Engineer: The binder covers a mostly helical patch on 40S ribosomal protein S12 from Spiruromorpha, where leucines, a methionine and a tyrosine lie among charged side chains.

The target is: MEAGGDETQVQVPPAETTAAAADEKLDVKTALRRALKSAIVMDGVAKGLHEAAKALDKRQAYFCVLAENCDEPMYAKLVEALCSEHQIPLIRIKDKKQLGEWIGLCKYDKEGKARKVVGCSCVVVRDYGQDDAARAFLQEYFDSQKKS

The starting minibinder is: SEEDEFIRKIIRILAKILIEEGKSPEEIVEEVMSFLRLFLAEDGDEEILEEIDKEEIWEIVEEVFEEDDNNN

The predicted pose of the binder on its target:
């Protein structure tokens, strides 16, 4: 069954058009959230600083996410150095609790809303998973950052 | 071991950062020790910190200083 669920008859477009073009205006934040959730399904996320640092050191990372409100400046400096040494893209976000929510360090209520969110200061994506549109957007975003 | 080599790499990275910040060798060793206690406690691997003594951290820090002086 190659027909997905996004055309008038849920037809067979190229994979890249099934998600990104259909119904969502992608920006960096939305693409990041989707990529993280897709990677979690594949067990492709290193969660927390120790696992993330190991993944970065082994260069088994597509990109890294670092929360700007990390309480430990030395942790941030280490992550930044590892990403720079291995030329791994780094995205900064403002809130470690939002990162925790996106990688599922929380409970969900009946309406699917996140509760009791545990903050996470750093994650590394080792495997993007199956959200091709989010992956393509992030890869283009990372490429545009190199121009600077 | 593999974990020991990873921790030694971490020490070297932190030392380079702290040298660029203008820290003295004594300050660097103390800050690295403090960091490792927190870093390894996250996984409950505090026994590894007991095996990586302060003298070894000093040796790594001195090695990094020598590399920095040579612009290598």
């Amino acid at each position: 069954m190659e027909a997905g669920g996004d055309e008038t008859q849920v037809q067979v477009p190229p994979a890249e058009t099934t998600a990104a073009a259909a119904d969502e205006k992608l920006d960096v934040k939305t693409a990041l959230r989707r990529a993280l959730k897709s990677a979690i399904v594949m067990d492709g996320v290193a969660k927390g600083l120790h696992e993330a640092a190991k993944a970065l050191d082994k260069r088994q990372a597509y990109f890294c996410v670092l929360a700007e409100n990390c309480d430990e400046p030395m942790y941030a400096k280490l992550v930044e150095a590892l990403c720079s040494e291995h030329q791994i893209p780094l995205i900064r976000i403002k809130d470690k609790k939002q990162l925790g929510e996106w990688i599922g360090l929380c409970k969900y209520d009946k309406e699917g809303k996140a509760r009791k969110v545990v903050g996470c200061s750093c994650v590394v994506v080792r495997d993007y998973g199956q959200d091709d549109a989010a992956r393509a957007f992030l890869q283009e975003y990372f490429d545009s950052q190199k121009k600077s | 071991s593999e974990e020991d080599e990873f921790i030694r790499k971490i020490i070297r990275i932190l030392a380079k950062i702290l040298i660029e910040e203008g820290k003295s060798p004594e300050e660097i060793v103390e800050e690295v020790m403090s960091f490792l206690r927190l870093f390894l406690a996250e996984d409950g691997d505090e026994e590894i910190l007991e095996e990586i003594d302060k003298e070894e951290i000093w040796e790594i820090v001195e090695e990094v200083f020598e590399e920095d002086d040579n612009n290598n």

Analyst: The binder meets that patch with its first two helices. All structures and binding effects here are computational estimates, which only experiments could confirm.

Engineer: Take Glu2Ser, Leu14Phe and Ile17Lys in the binder's first helix. Glu2 pairs with the target's Lys58, Leu14 rests on its Met74 and Leu78, and Ile17 on its Lys77.

Analyst: This mutant is predicted to impair binding. Phe14 keeps the same partners, but Ser2 loses the salt bridge and Lys17 only grazes the target. Placing a positive charge near the target's Lys77 may contribute.

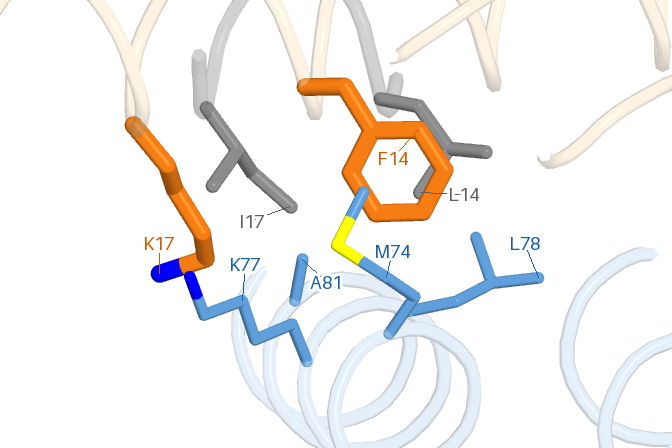
Leu14Phe and Ile17Lys near Met74, Lys77, Leu78 and Ala81, with old side chains gray, new ones orange and target residues blue. These views use one predicted model apiece and draw its polar contacts as dashes; the text goes by what most predictions agree on, which may be fewer bonds.

Engineer: What about Lys9Pro, Phe39Asn and Leu40Val? Lys9 pairs with the target's Asp57. In the second helix, Phe39 covers target Leu49, His50 and Ala53, with a backbone hydrogen bond to Tyr75, while Leu40 skims His50.

Analyst: Predicted affinity is about unchanged. Pro9 drops the salt bridge, but Asn39 hydrogen-bonds to target Glu72 and lies against Tyr75, and Val40 meets His50, perhaps compensating. The start remains the current lead.

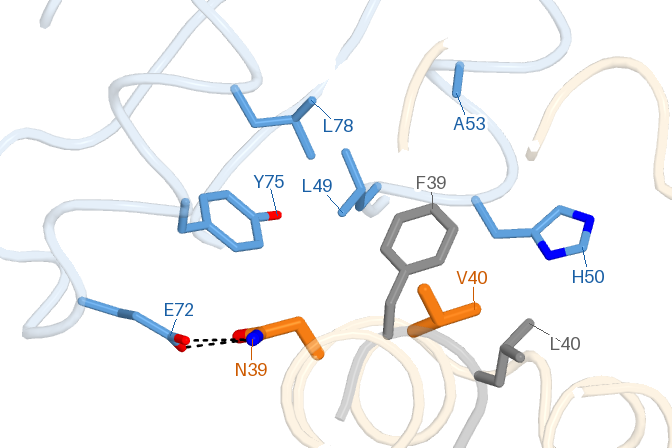
Phe39Asn and Leu40Val near target Leu49, His50, Glu72 and Tyr75.

Engineer: And Leu14Ala, Phe39Val and Trp58Glu? The first two shorten contact residues, while Trp58, in the binder's fourth helix, has no lasting partner.

Analyst: That is a predicted loss. Ala14 no longer reaches target Leu78, Val39 gives up Ala53 and Tyr75, and Glu58 stays clear of the target. Thinner packing could be responsible, as could disturbing the binder's fold.

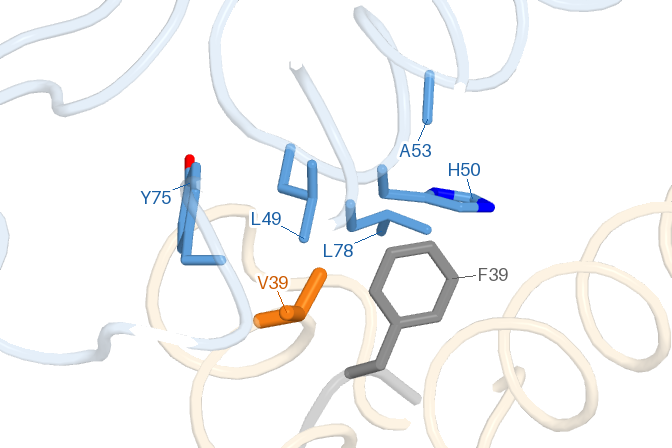
Phe39Val near target Leu49, His50, Ala53 and Tyr75.

Engineer: How do Phe6Ala and Ile10Leu fare? In the first helix, Phe6 lies across target Ala53, Lys54 and Asp57, and Ile10 touches Leu78.

Analyst: They are predicted to diminish binding sharply. No reliable binding arrangement emerges, so contacts cannot explain the result or single out either substitution.

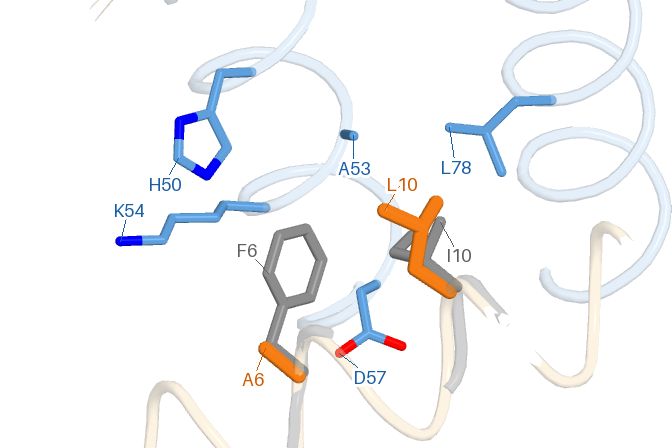
Phe6Ala and Ile10Leu, overlaid on the earlier design's pose, near target Ala53, Lys54, Asp57 and Leu78.

Engineer: Suppose Phe6Asp replaces that same ring, alongside Leu38Gln. Leu38 has a backbone hydrogen bond with target Tyr75.

Analyst: This is expected to be a much weaker binder. Asp6 sits close to target Asp57, where like charges probably repel. Gln38 also loses the hydrogen bond, so the cost may be shared.

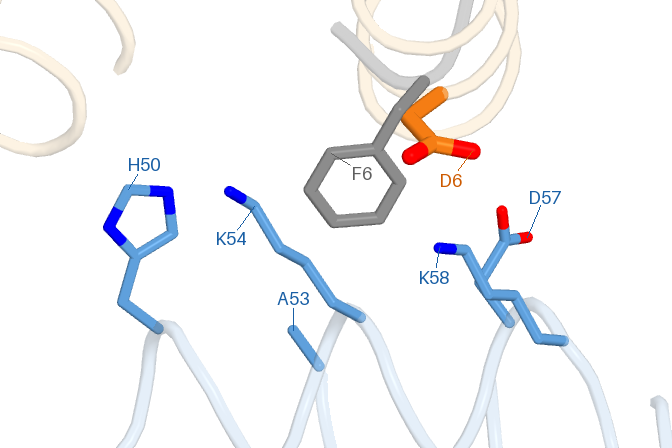
Phe6Asp near target Ala53, Lys54 and Asp57.

Engineer: Consider Phe6Tyr, Lys9Asn and Phe35Leu. Besides the contacts at 6 and 9, this involves Phe35, which sits in the second helix against target Met74, Tyr75 and Leu78.

Analyst: Predicted affinity is lower. Tyr6 keeps the ring's partners, Asn9 trades the Asp57 salt bridge for a hydrogen bond, and Leu35 misses Leu78. Small losses may add up.

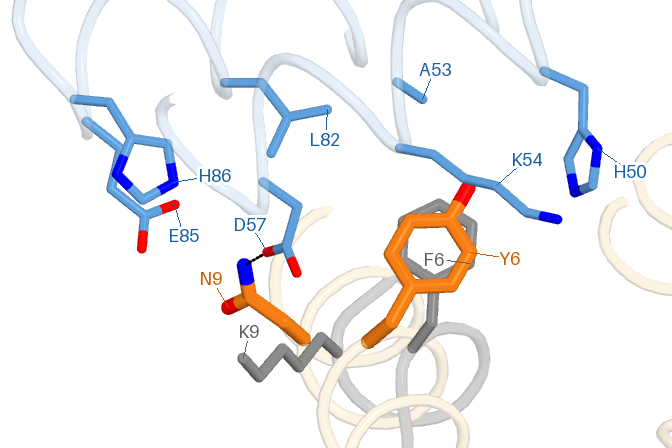
Phe6Tyr and Lys9Asn near target Ala53, Lys54 and Asp57.

Engineer: What if Phe35His and Phe39Gly replace both phenylalanines facing the target's Tyr75?

Analyst: The result is a large predicted loss, with no dependable placement of the binder. Glycine removes a side chain and tends to destabilize helices, a plausible cause, though it is not tested alone.

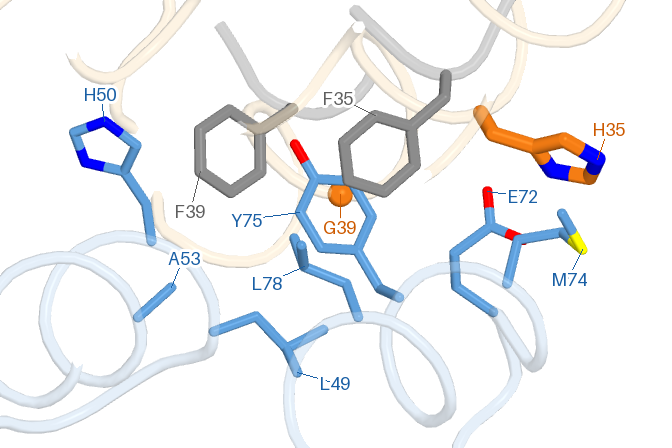
Phe35His and Phe39Gly near target Leu49, His50, Met74, Tyr75 and Leu78.

Engineer: How about Leu14Met and Phe39Met, at the contacts with the target's Met74 and Leu78, and its Leu49 region?

Analyst: Predicted binding stays level. Met14 retains Met74, and Met39 retains Leu49 and His50. Flexible hydrophobic chains seem adequate substitutes, but the current lead stands.

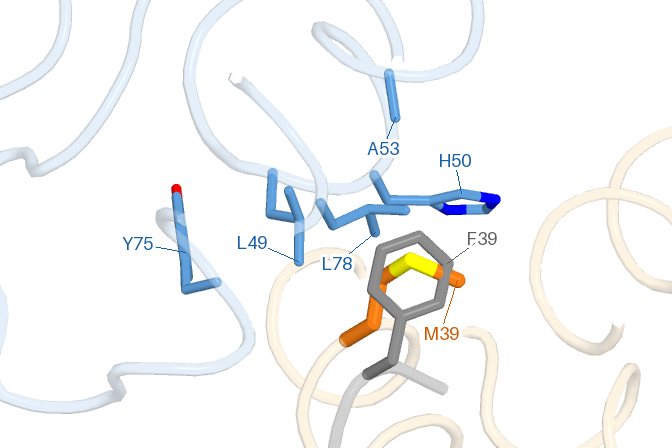
Phe39Met near target Leu49, His50 and Ala53.

Engineer: Take Glu3Asp, Phe6Ala and Leu14Ala. Glu3 hydrogen-bonds to target His50 and pairs with Lys54, Phe6 spans Ala53 to Asp57, and Leu14 touches Met74 and Leu78.

Analyst: Together they are predicted to improve binding, and this becomes the current lead. Asp3 keeps the salt bridge and nestles against His50, Ala6 still touches Ala53 and Lys54, and Ala14 makes only glancing contact. Shorter side chains may let the helix settle differently, since binder Ile7 now reaches His50. Both alanines also appear in earlier predicted losses, so context seems to matter.

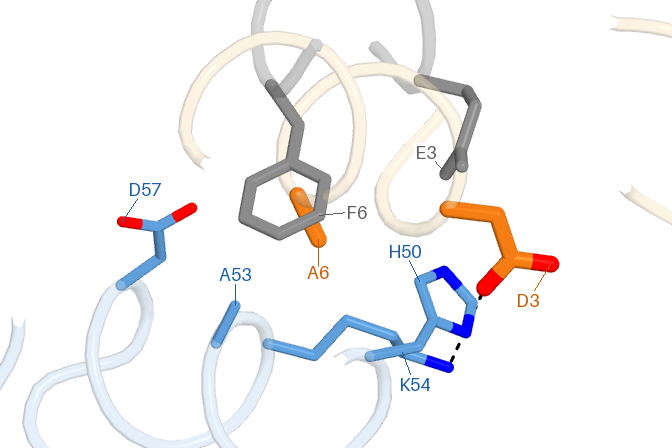
Phe6Ala and Glu3Asp near target His50, Ala53, Lys54 and Asp57.

Engineer: From there, what do Glu2Gly, Glu5Ile and Ile13Val do? Glu2 pairs with target Lys58, Glu5 brushes Asp57, and Ile13 rests on Leu78 and Leu82.

Analyst: They make little predicted difference and are not kept. Gly2 loses the salt bridge, Ile5 stays marginal, and Val13 holds both leucines while adding target Ala81. A smaller branched side chain apparently suffices there.

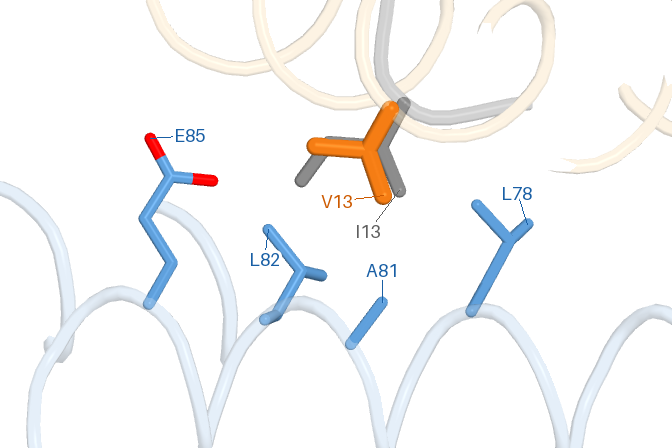
Ile13Val near target Leu78, Ala81 and Leu82.

Engineer: And Leu40Tyr with Asp43Glu, in the second helix? Leu40 skims target His50, while Asp43 now touches Gly48 and hydrogen-bonds with Lys47 and the Leu49 backbone.

Analyst: The pair is predicted to boost binding and joins the current lead. Tyr40 lies against His50 and hydrogen-bonds to it. Glu43 keeps the Leu49 bond and adds one to target Tyr75. Longer side chains with polar tips probably reach these partners better, though their shares are unresolved.

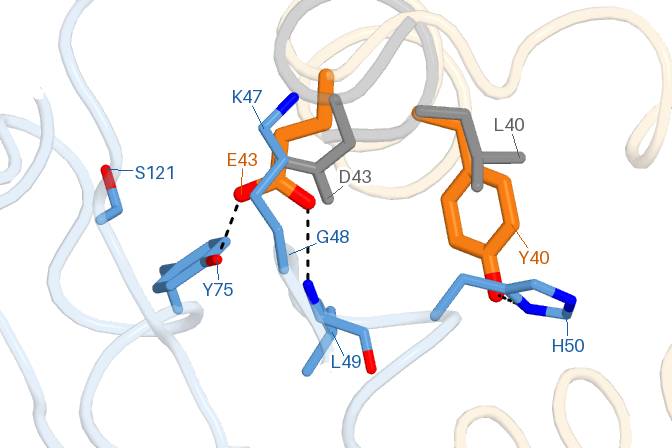
Asp43Glu and Leu40Tyr near target Gly48, Leu49, His50 and Tyr75.

Engineer: What of Glu5Arg and Asp45His? Glu5 is at the edge of target Asp57, and Asp45, in the third helix, sits near the like-charged Glu51.

Analyst: Predicted affinity hardly moves, so neither is adopted. Arg5 forms a salt bridge with Asp57, and His45 touches target His50 and Glu51. The contacts look favorable and do not explain the flat result.

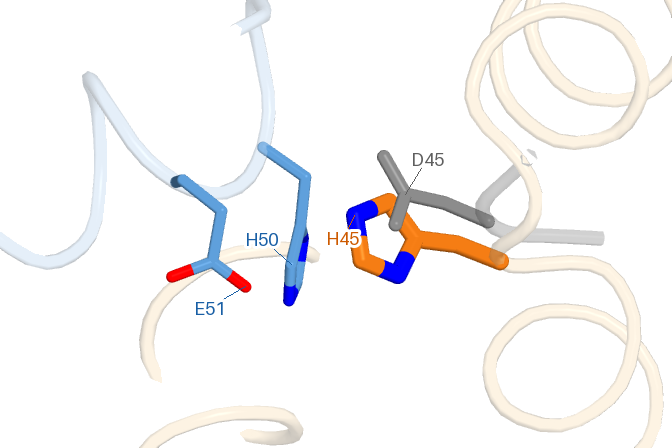
Asp45His near target His50 and Glu51.

Engineer: Consider Ala6Met, Ile10Gly and Phe39Ile. Ala6 touches target Ala53 and Lys54, and Ile10 now covers Leu49, Ala53 and Leu78. Phe39 has shifted onto Glu72, Met74, Tyr75 and Leu78.

Analyst: Predicted affinity is far lower. Met6 adds Asp57, but Gly10 scarcely reaches Leu78, and Ile39 touches just Leu49 and Tyr75. Emptying the hydrophobic center at position 10 is a likely contributor.

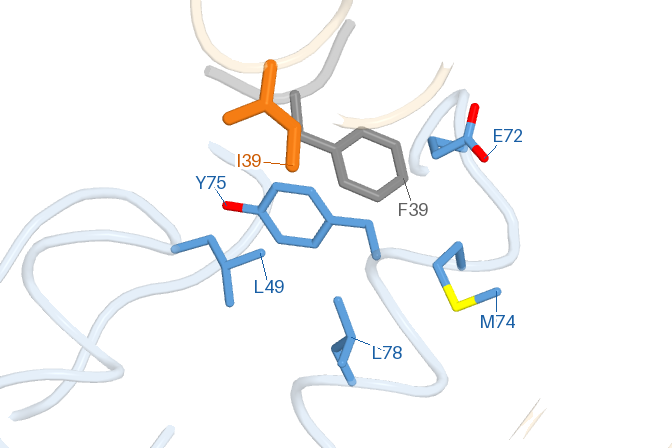
Phe39Ile near target Leu49, Glu72, Met74, Tyr75 and Leu78.

Engineer: What happens with Ile10Leu and Phe39Val at those same contacts?

Analyst: Predicted binding is comparable, and the current lead stays. Leu10 keeps isoleucine's partners and adds target Leu82. Val39 touches Leu49 and Tyr75, as Ile39 does, which strengthens the suspicion about Gly10. Leucine itself seems acceptable, despite the earlier predicted loss alongside Phe6Ala.

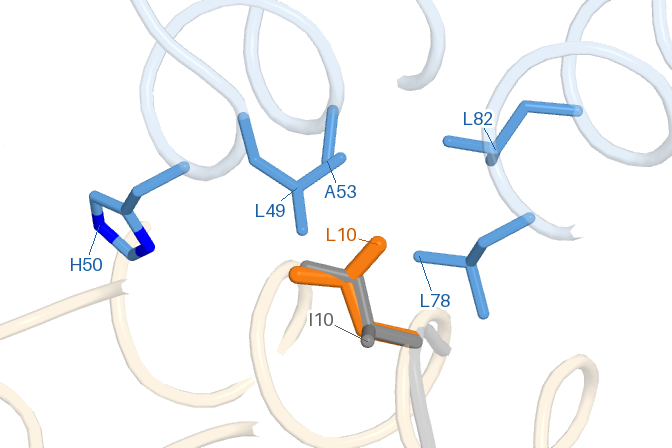
Ile10Leu near target Leu49, Ala53, Leu78 and Leu82.

Engineer: How about Glu2Asp, Asp3Thr and Phe39Ile? Glu2 pairs with target Lys58, Asp3 engages His50 and Lys54, and Phe39 covers the Tyr75 area.

Analyst: This is expected to be a weaker binder. Asp2 and Thr3 have no stable partners, Ile39 touches only Leu49, and binder Tyr40 loses its His50 hydrogen bond. Loosening the start of the first helix may account for part of it.

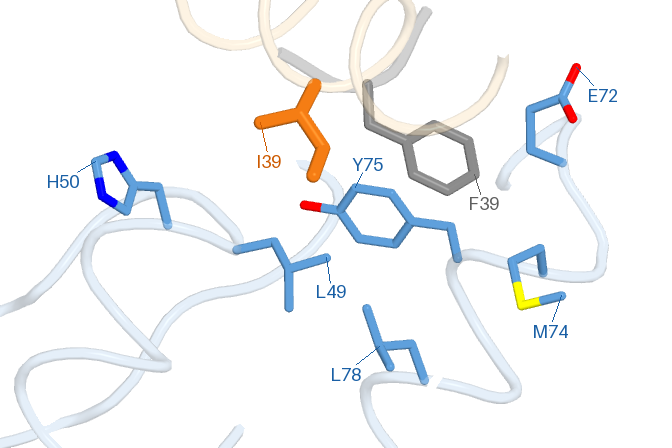
Phe39Ile near target Leu49, Met74, Tyr75 and Leu78.

Engineer: Take Glu2Pro, Phe35His and Asp45His. Glu2 has its Lys58 salt bridge, Phe35 rests on target Met74 and Leu78, and Asp45 is near Glu51.

Analyst: That is a predicted gain, and all three enter the current lead. Pro2 still touches Lys58, and proline often suits the start of a helix. His35 keeps Met74. His45 lies against target His50 and hydrogen-bonds to Glu51, plausibly replacing repulsion with attraction. It brings no clear gain alongside Glu5Arg, however, so credit belongs to the combination.

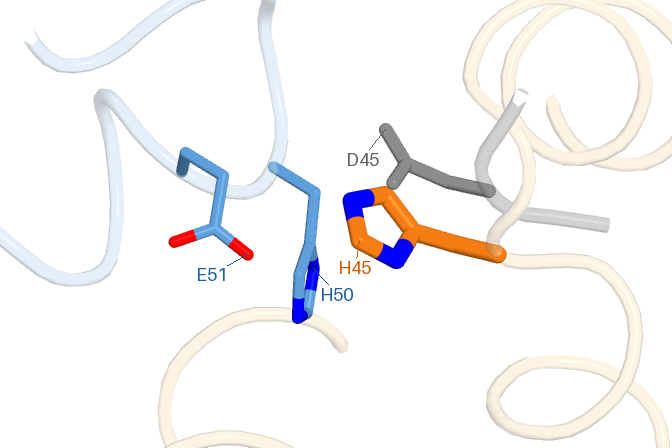
Asp45His near target His50 and Glu51.

Engineer: And Asp3Tyr with Glu21Arg? At opposite ends of the first helix, Asp3 engages target His50 and Lys54, and Glu21 pairs with Lys77.

Analyst: They are predicted to impair binding severely. Neither new residue holds a target contact. Both acids face lysines, so losing their charge pairing probably unmoors the helix.

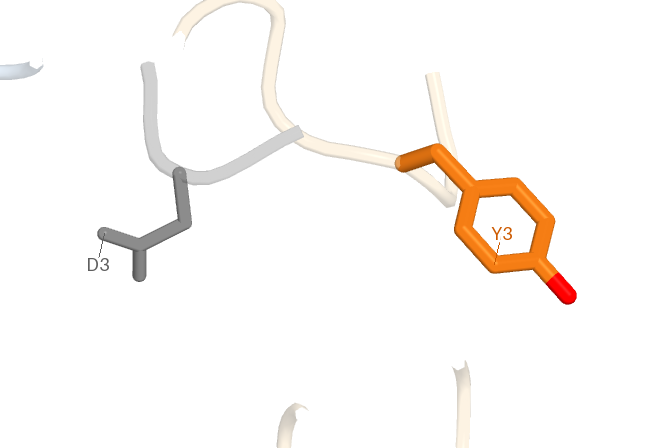
Asp3Tyr, with the old binder overlaid on the new pose and no target residue near enough to draw.

Engineer: What about Glu5Arg, Ile10Leu and Glu42Arg? Glu5 is near target Asp57, Ile10 covers Leu49, Ala53 and Leu78, and Glu42, in the second helix, has no regular partner.

Analyst: Predicted affinity is much the same. Arg5 pairs with Asp57 and Arg42 with target Glu72, while Leu10 loses Leu78. Exposed salt bridges may add little because water competes for the charges.

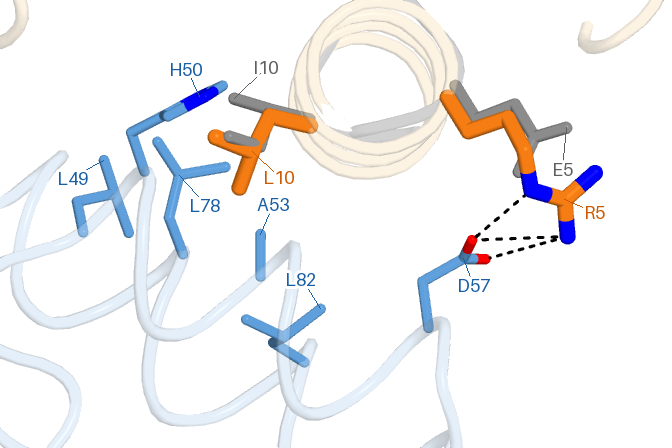
Ile10Leu and Glu5Arg near target Leu49, Ala53, Asp57 and Leu78.

Engineer: Which design comes out best overall?

Analyst: The current lead, carrying Glu2Pro, Glu3Asp, Phe6Ala, Leu14Ala, Phe35His, Leu40Tyr, Asp43Glu and Asp45His. It is expected to be a much stronger binder than the start, and its interface is modelled with confidence.

Its sequence is: SPDDEAIRKIIRIAAKILIEEGKSPEEIVEEVMSHLRLFYAEEGHEEILEEIDKEEIWEIVEEVFEEDDNNN

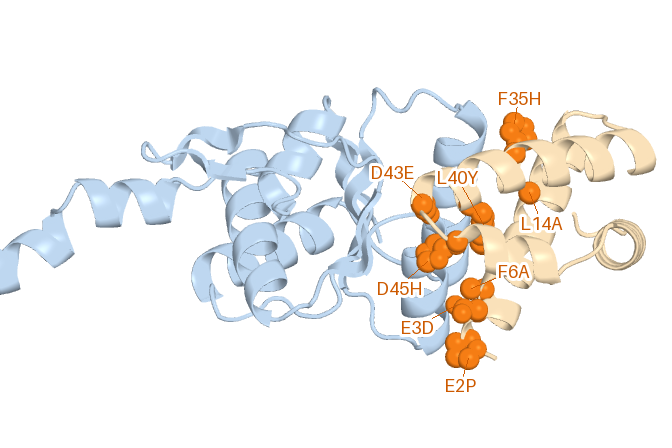
The final complex, with the target pale blue, the binder pale orange and side chains that differ from the start as orange spheres.

Engineer: So what does this target want from a binder?

Analyst: The predictions favor hydrophobic side chains at binder positions 10, 13, 17 and 39, covering the target's Leu49, Met74, Leu78 and Leu82, with some latitude at 39. Around them, they favor acids at 3 and 21 facing target Lys54 and Lys77, and retain Lys9 opposite Asp57. Alanine suits 6 and 14 when combined with Asp3. Binder Tyr40, Glu43 and His45 provide hydrogen bonds around the target's Leu49, His50, Glu51 and Tyr75.

Although every substitution is tested in company, the predictions argue against glycine at 10 or 39, an acid at 6, and removing the acids at 3 and 21. Extra salt bridges at the rim bring no clear predicted benefit.